Designing a minibinder against a DUF4286 protein

The target is a DUF4286 domain-containing protein from Psychroflexus, and the sequence used may be just one domain of it. Every structure and binding outcome here comes from computation, and none from measurement.

Target sequence: MLIYNMTMNVDESIHLKWKQWLDESYIPSMLNTKKFSKALITQVMVNEEMGGITYSIQFTAPTESHLEAFQQVHKPKVESKFQQFKGKVVFFSSVLKVVSEH

The starting design, a minibinder of 91 residues: GKKKKAAAASDEDAEEFEKRLMKAFSRIVDEKYKKRPGKPRLEFVLVEKVKLSNDPEKLAKLLAKYLKEQLGLDVDADELKKLAEEEAKNQ

Structure prediction before any mutation:
């Protein structure tokens, strides 16, 4: 089981527009790839020296094959959708393997 | 000070520096997080910057925040930038 995580900082000036797009377009499109079984969105609650609001957006992939297929087939198209926020969003992704749950 | 040298960089130079920031981040994870005693619930497989903006200062701060909050590693943005500059010299 793998997690595709996105850690991003969103400028306050576009935060409402970004959140609406995230909930109404981005999350549904990611789940519609059928490569992820769930999405978890969390806000990082720290003092913001850099400004903006920081989020972690995590998609659970059941297997490595699901994530590989996502990366090969869907990822470039999905990532192009962030271009509308160029200059106002900074982010990176990480792939995490779940070793244990308790 | 250091802002004058960064202001001389093109967008391509900023993007290249951001790539070096991601390499420095990955090395810190490999050397300081993966080698920690204990059994983490999560193992890092891949980390990459998505090509969205050329803002290396904000990227360094975001990476430092992640290292501290998610991994418990006390590496700040200035240290990451220093390591990224060292990555260029070692290549």
């Amino acid at each position: 089981m793998l997690i595709y995580n996105m850690t991003m900082n969103v400028d306050e000036s576009i935060h409402l527009k970004w959140k609406q797009w995230l909930d109404e377009s981005y999350i549904p499109s990611m789940l519609n790839t059928k490569k992820f079984s769930k999405a978890l969105i969390t806000q990082v609650m720290v003092n913001e020296e850099m400004g903006g609001i920081t989020y972690s957006i995590q998609f659970t992939a059941p297997t490595e094959s699901h994530l590989e297929a996502f990366q090969q087939v869907h990822k470039p198209k999905v990532e192009s959708k962030f271009q509308q926020f160029k200059g106002k969003v900074v982010f990176f992704s990480s792939v995490l393997k779940v070793v244990s749950e308790h | 000070g250091k802002k004058k040298k960064a202001a001389a960089a093109s967008d391509e130079d900023a993007e290249e520096f951001e790539k070096r920031l991601m390499k420095a981040f990955s090395r810190i994870v490999d050397e300081k997080y993966k080698k920690r005693p204990g059994k983490p619930r999560l193992e890092f497989v891949l980390v990459e910057k998505v090509k969205l903006s050329n803002d290396p200062e904000k990227l360094a701060k975001l990476l430092a925040k992640y290292l501290k909050e998610q991994l418990g590693l006390d590496v700040d943005a200035d240290e990451l930038k220093k390591l990224a500059e060292e990555e260029a010299k070692n290549q």

The binder meets the target mainly with a strand and a helix. Its residues 41 to 48 run alongside the target's S93 to S100, joined by backbone hydrogen bonds. The loop that follows lays V50 and L52 against the target around F82 and F91. The binder's second helix then crosses the target's T7, M50, V90 and F92. Each variant is compared with the parent sequence, meaning the best design so far, which at first is the starting design.

1. The binder's Q70, in the second helix, makes no steady contact with the target. What does Q to F at position 70 do? The mutation is predicted to be neutral, and the parent sequence stays. The new ring rests on the target's V44 and S56, and the binder's L62 picks up the target's F91. Extra contact evidently need not bring a predicted gain.

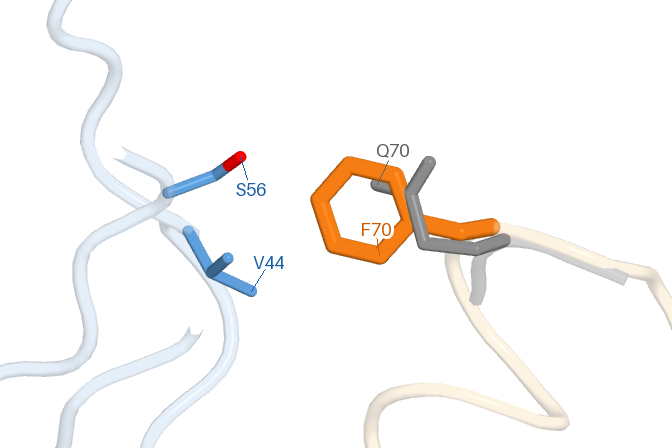
Q to F at position 70 beside the target's V44 and S56, with the old side chain gray, the new one orange and target residues blue. Dashes in these pictures mark polar contacts in a single prediction; only those that persist from model to model count as bonds in the text.

2. In the binder's strand, L42 lies against the target's L96 and V98. How does L to E at position 42 fare? The variant is predicted to bind worse and is dropped. It has no reliable modelled position on the target, but a likely cause is that a charged carboxylate makes a poor partner for these hydrophobic side chains.

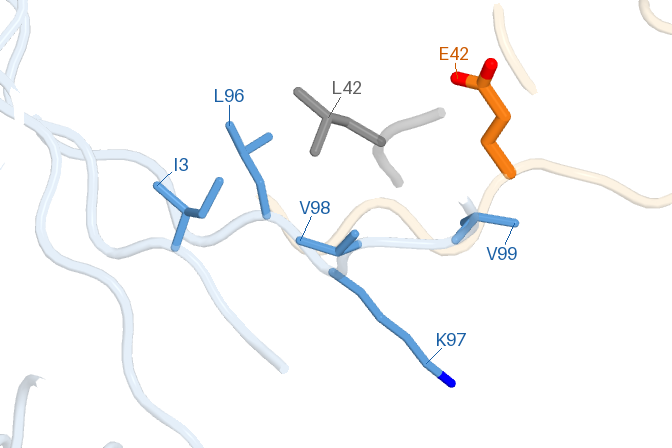
L to E at position 42, overlaid on the parent's pose, with the target's I3, L96, K97, V98 and V99.

3. What follows from combining R to P at position 41, V to A at position 47 and S to Q at position 53? The binder's R41 forms backbone hydrogen bonds with the target's V99 and S100, V47 rests on the target's F92, and S53 grazes its G87, V89 and V90. Predicted binding is much weaker, so the parent sequence stands. The variant cannot be placed with confidence, and the blame cannot be divided among its mutations.

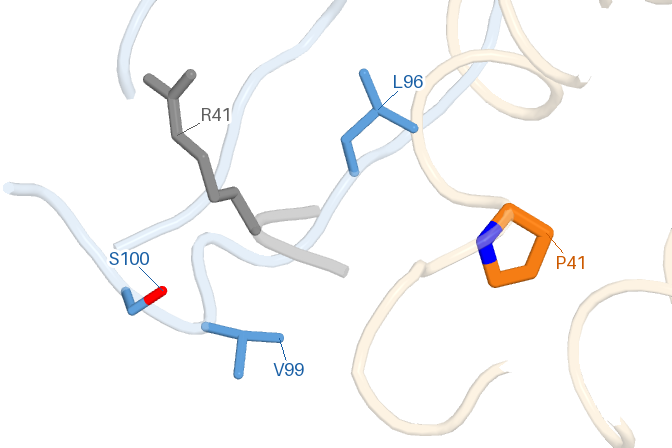
R to P at position 41, overlaid on the parent's pose, with the target's L96, V99 and S100.

4. Just before the strand, the binder's P40 only brushes the target's V99. Does P to A at position 40 matter? It is predicted to destabilize the complex and is not kept. The variant's placement is uncertain, and so slight an original contact does not explain the loss. Proline may help by restricting the backbone as it enters the strand.

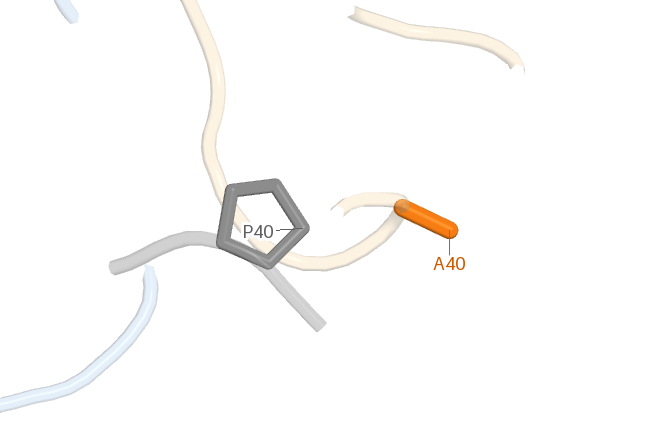
P to A at position 40, overlaid on the parent's pose, with no target residue near enough to draw.

5. The binder's F44 sits in the strand against the target's S94 and L96. What comes of F to W at position 44? This variant is expected to be a weaker binder and is set aside. No dependable pose emerges. Both side chains are aromatic, so the larger indole may simply fit the space less well.

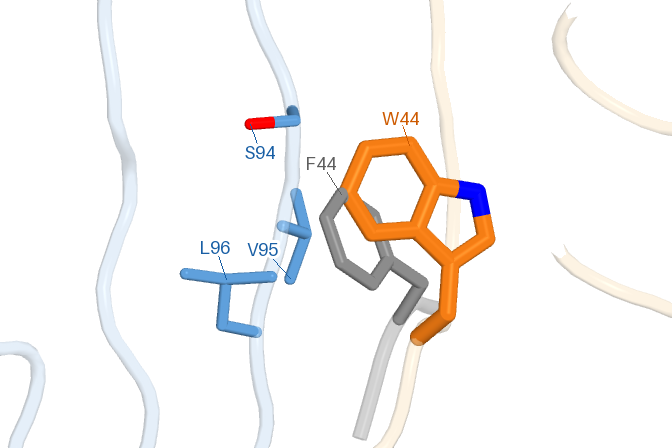
F to W at position 44, with the target's S94, V95 and L96.

6. Next door, the binder's E43 pairs its backbone with the target's K97. What is the effect of E to R at position 43? The mutation is predicted to be deleterious and is discarded. Arginine could make the same backbone bonds, yet the variant has no well-defined placement. Putting a positive charge beside the target's lysine is a plausible cause.

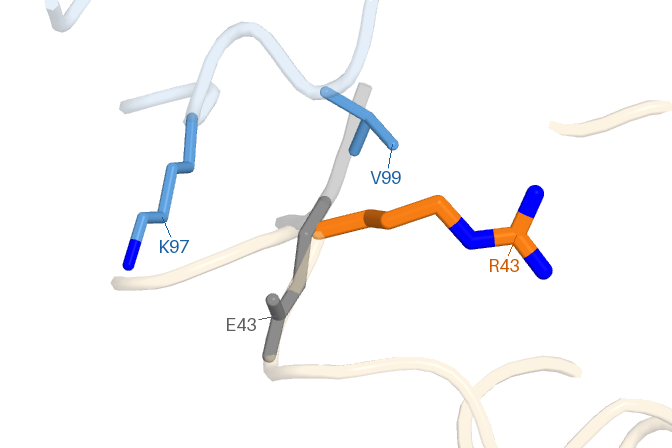
E to R at position 43, with the target's K97 and V99.

7. From the loop after the strand, the binder's L52 nestles among the target's F82, K86, V89 and F91. How does the complex respond to L to G at position 52? Predicted binding is weaker, and the parent sequence is retained. The pose becomes uncertain. Glycine probably leaves a largely hydrophobic pocket empty, and it may loosen the loop too.

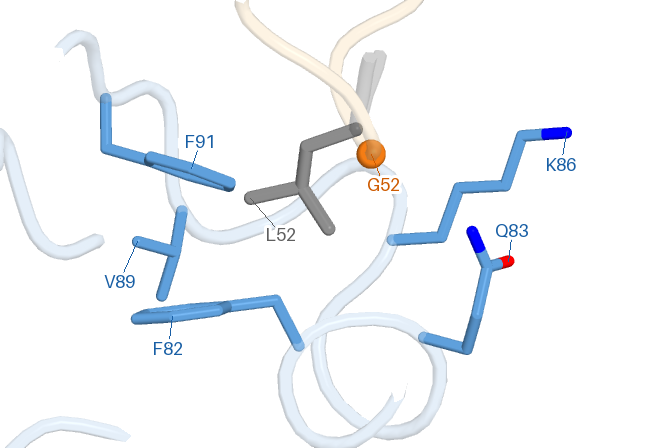
L to G at position 52, with the target's F82, Q83, K86, V89 and F91.

8. What about F to L at position 44, V to Y at position 47 and L to K at position 52 together? The old residues contact, respectively, the target's S94 and L96, its F92, and the pocket by its F82 and F91. The variant is predicted to bind far worse and is dropped, with no trustworthy pose to inspect. Lysine seems ill suited to an oily pocket next to the target's K86, but any of these mutations could contribute.

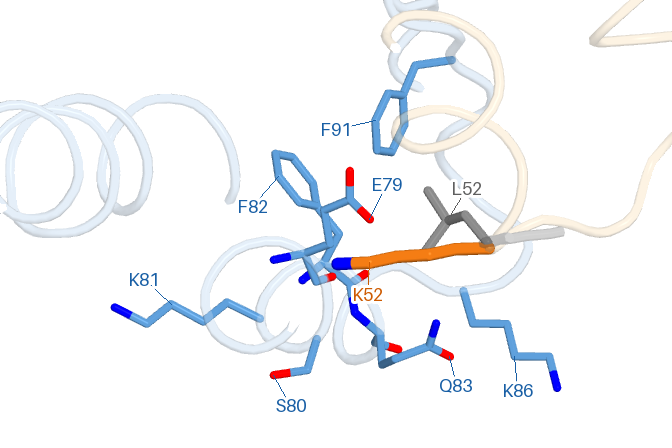
L to K at position 52, overlaid on the parent's pose, with target residues including F82, Q83, K86 and F91.

9. At the end of the strand, the binder's E48 forms a salt bridge with the target's K75 and pairs its backbone with the target's S93. What does E to T at position 48 bring? It is predicted to destabilize the complex, so glutamate stays. Threonine makes only glancing contact with the target's F92 and S93. Being short and uncharged, it cannot replace the salt bridge, which likely accounts for the loss.

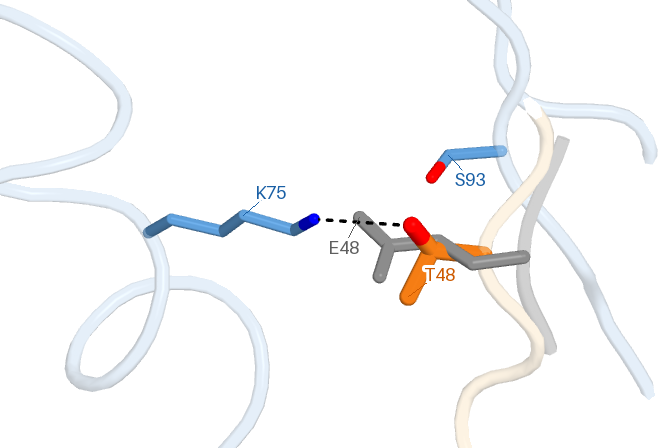
E to T at position 48, with the target's K75 and S93.

10. How does a variant fare with R to P at position 41, F to E at position 44 and V to A at position 50? In the parent sequence, R41 bonds through its backbone to the target's V99 and S100, F44 covers the target's S94 and L96, and V50 touches its E79 and F91. The variant is expected to be a weaker binder and is not adopted. Its binding position is unresolved. Lost hydrophobic packing at 44 or 50 could be responsible, though no mutation is tested alone.

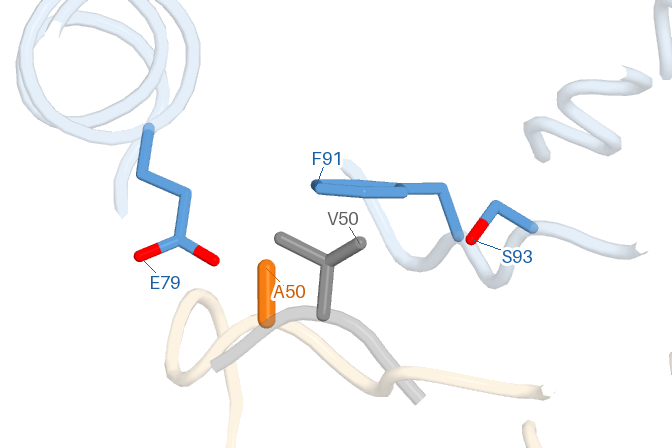
V to A at position 50, with the target's E79, F91 and S93.

11. What results from R to P at position 41, L to G at position 46 and Y to F at position 66? The binder's R41 has its backbone bonds to the target's V99 and S100, L46 both hydrogen-bonds to and leans on the target's V95, and Y66 in the helix contacts its T7 and F92. The combination is predicted to stabilize the complex and becomes the parent sequence. P41 and G46 preserve the backbone bonds, while F66 lies on the target's F92 and S94. The binder's Q70 gains a hydrogen bond to the target's Q58, and its M22 leaves the target's F92. Shedding the tyrosine hydroxyl may suit this hydrophobic face, but the credit belongs to the set. Proline at 41 is at least tolerated here, so it need not have caused the earlier losses.

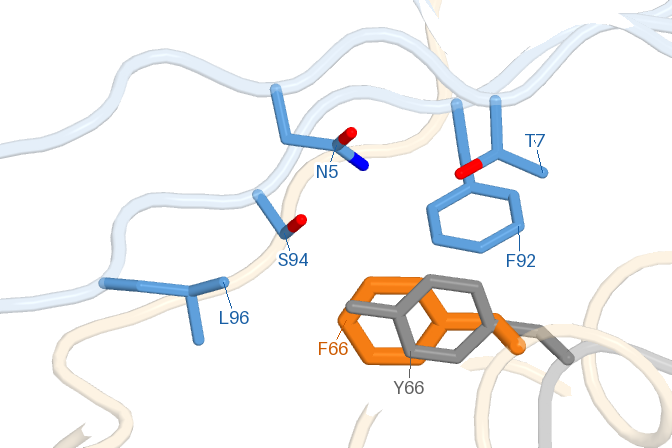
Y to F at position 66, with the target's N5, T7, F92, S94 and L96.

12. In this parent sequence, the binder's S53 touches the target's G87 and hydrogen-bonds to the backbone of its V89. What does S to Q at position 53 do by itself? The variant is predicted to bind worse and is left behind. Glutamine merely skims the target's G87, V89 and V90, and the binder's L52 loses contact with the target's V89. The longer side chain probably cannot reproduce serine's close-range hydrogen bond.

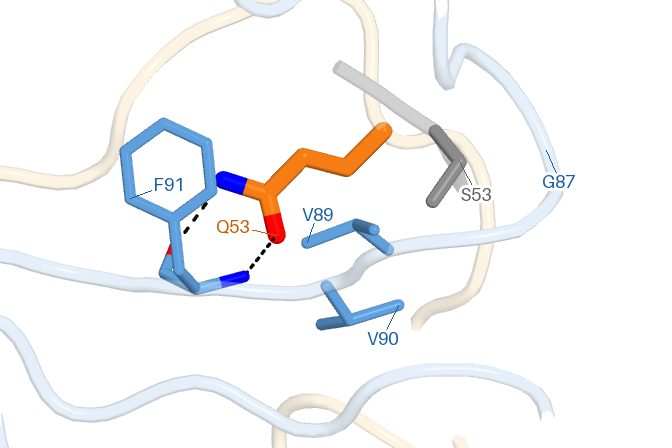
S to Q at position 53, with the target's G87, V89, V90 and F91.

13. The binder's K65, in the helix, now rests on the target's M50. What is the outcome of K to I at position 65? The mutation is predicted to be beneficial and joins the parent sequence. Isoleucine contacts the target's V46 as well as M50. Nearby, the binder's L59 shifts from the target's V90 to F92, and L62 reaches the target's N9. A branched hydrocarbon likely matches valine and methionine better than a flexible, charged lysine does.

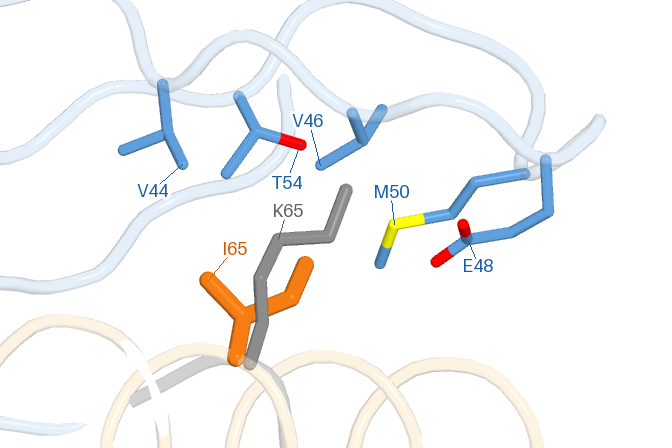
K to I at position 65, with the target's V44, V46, E48, M50 and T54.

14. One helical turn away, the binder's L62 is surrounded by the target's T7, M8, N9, M50, V90 and F92. What happens with L to E at position 62? Predicted binding is far weaker, and leucine stays. No credible pose remains. Glutamate would presumably have to give up its water in this enclosed site, with no positive charge to compensate.

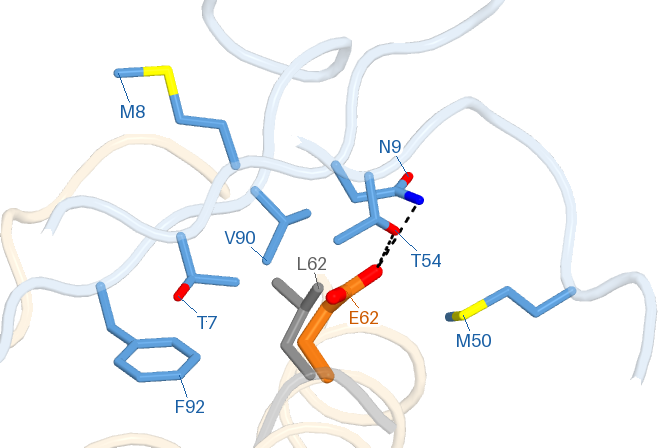
L to E at position 62, with the target's T7, M8, N9, M50, T54, V90 and F92.

15. The binder's L52 now touches the target's F82, Q83, K86, V89 and F91. How does L to G at position 52 fare in this newer background? It is again predicted to be deleterious and is not carried forward. Glycine barely reaches the target's Q83 and K86. The binder's V50 gains contact with the target's M6, F82 and F92, but hydrogen bonds from the binder's S53 to the target's V89 and from K58 to the target's N9 disappear. Leucine seems both to fill the pocket and to hold its neighbors in place.

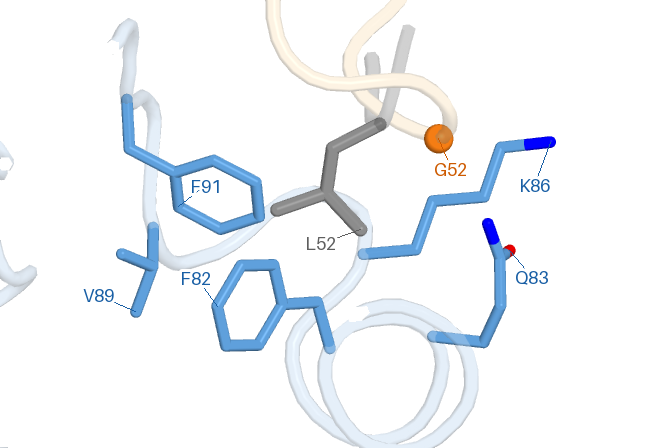
L to G at position 52, with the target's F82, Q83, K86, V89 and F91.

16. The binder's P40 still just grazes the target's V99. What does P to S at position 40 do? The variant is expected to be a weaker binder, so proline remains. Serine makes the same faint contact. Elsewhere, the binder's L42, E48 and K49 gain contacts, while V47 and V50 lose the target's F92 and F91, respectively. As with alanine, lost backbone rigidity is a possible explanation.

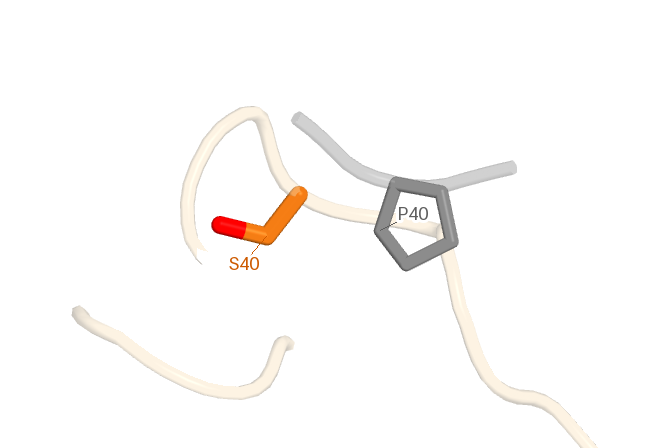
P to S at position 40, with no target residue near enough to draw.

17. The binder's S53 continues to hydrogen-bond to the backbone of the target's V89. What comes of S to M at position 53? It is predicted to destabilize the complex and is discarded. Methionine settles against the target's G87 and V90, but the hydrogen bond is gone and the binder's L52 loses the target's Q83 and K86. Together with the glutamine result, this suggests the site prefers a small hydroxyl side chain.

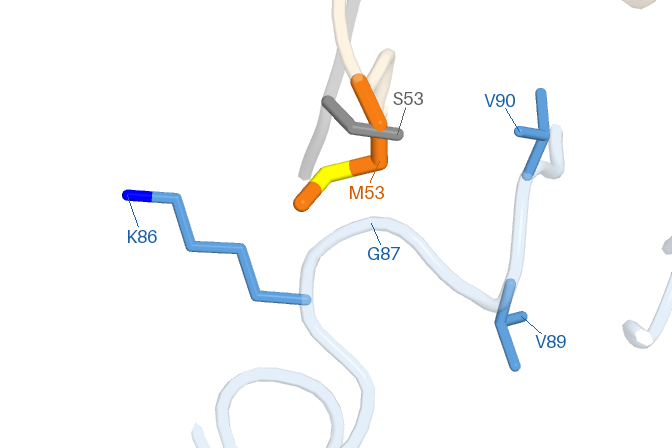
S to M at position 53, with the target's K86, G87, V89 and V90.

18. In the helix, the binder's K61 lies on the target's M50. Does K to R at position 61 make a difference? The variant is predicted to bind worse, and lysine is kept. Arginine carries the same charge and touches the same methionine, so the contacts do not explain the result.

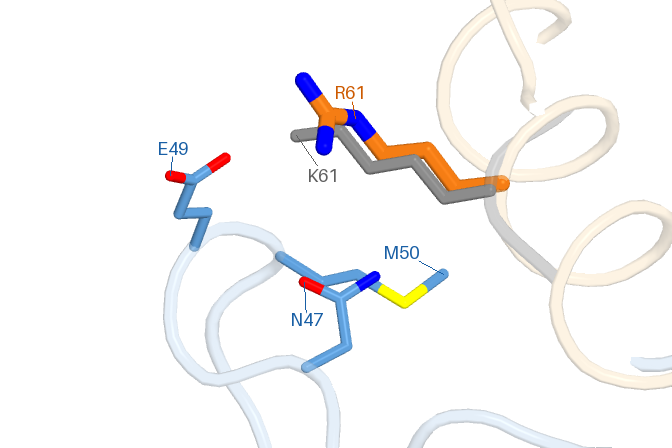
K to R at position 61, with the target's N47, E49 and M50.

19. Early in the loop after the strand, the binder's V50 contacts the target's E79 and F91. What is the effect of V to P at position 50? Predicted binding is stronger, and the mutation enters the parent sequence. Proline keeps the contact with the target's F91 but not E79. The binder's K49 now leans on the target's F92, while L52 gives up the target's K86 and V89. Since contacts are lost as well as gained, the benefit may come from stiffening the loop while keeping a nonpolar surface against the aromatic ring.

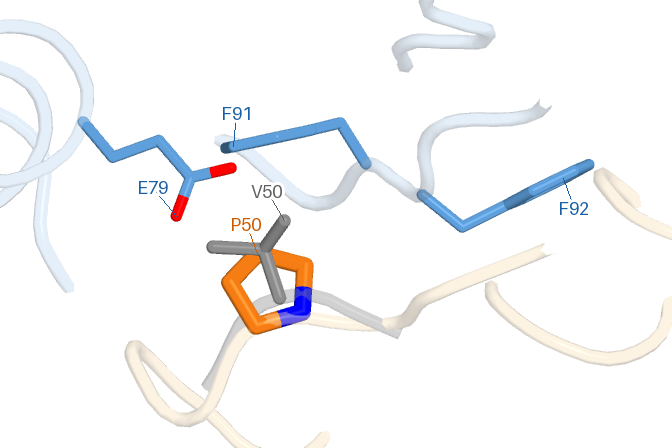
V to P at position 50, with the target's E79, F91 and F92.

This last variant is the best design overall. It carries R to P at position 41, L to G at position 46, V to P at position 50, K to I at position 65 and Y to F at position 66. It is predicted to bind far better than the starting design, and its interface is modelled with confidence.

Final sequence: GKKKKAAAASDEDAEEFEKRLMKAFSRIVDEKYKKRPGKPPLEFVGVEKPKLSNDPEKLAKLLAIFLKEQLGLDVDADELKKLAEEEAKNQ

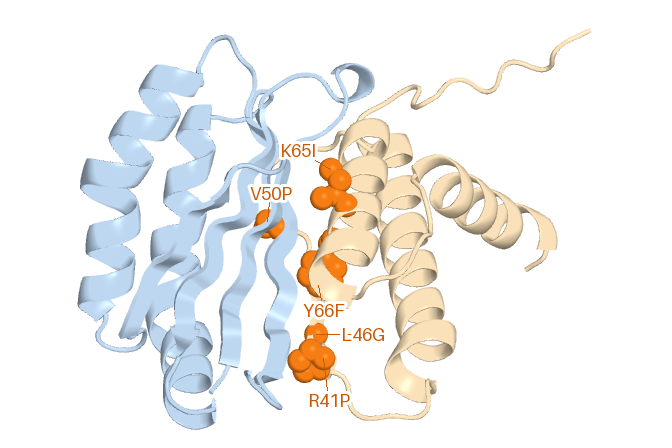
The final complex, with the target pale blue, the binder pale orange and side chains that differ from the start as orange spheres.

The predictions favor a binder whose strand pairs with the target's S93 to S100. Along that strand, they prefer leucine to glutamate at 42 and phenylalanine to tryptophan at 44, facing the target's L96 and V98. They also favor glutamate at 43 and 48, near the target's K97 and K75. Positions 41 and 46 bond through the backbone and accept proline and glycine, at least alongside phenylalanine at 66.

In the binder's loops, the predictions favor proline at 40 and 50, leucine at 52 against the target's F82 and F91, and serine at 53 to reach the backbone of the target's V89. On the helix, they favor hydrophobic side chains, with leucine at 62 over the target's V90 and F92 and isoleucine at 65 against its V46 and M50. Lysine is preferred to arginine at 61, for reasons that remain unclear. The changes to avoid, by these predictions, are putting charge into hydrophobic sites, above all at 62, emptying the pocket at 52, replacing proline at 40, lengthening the side chain at 53 and removing the negative charge at 43 or 48.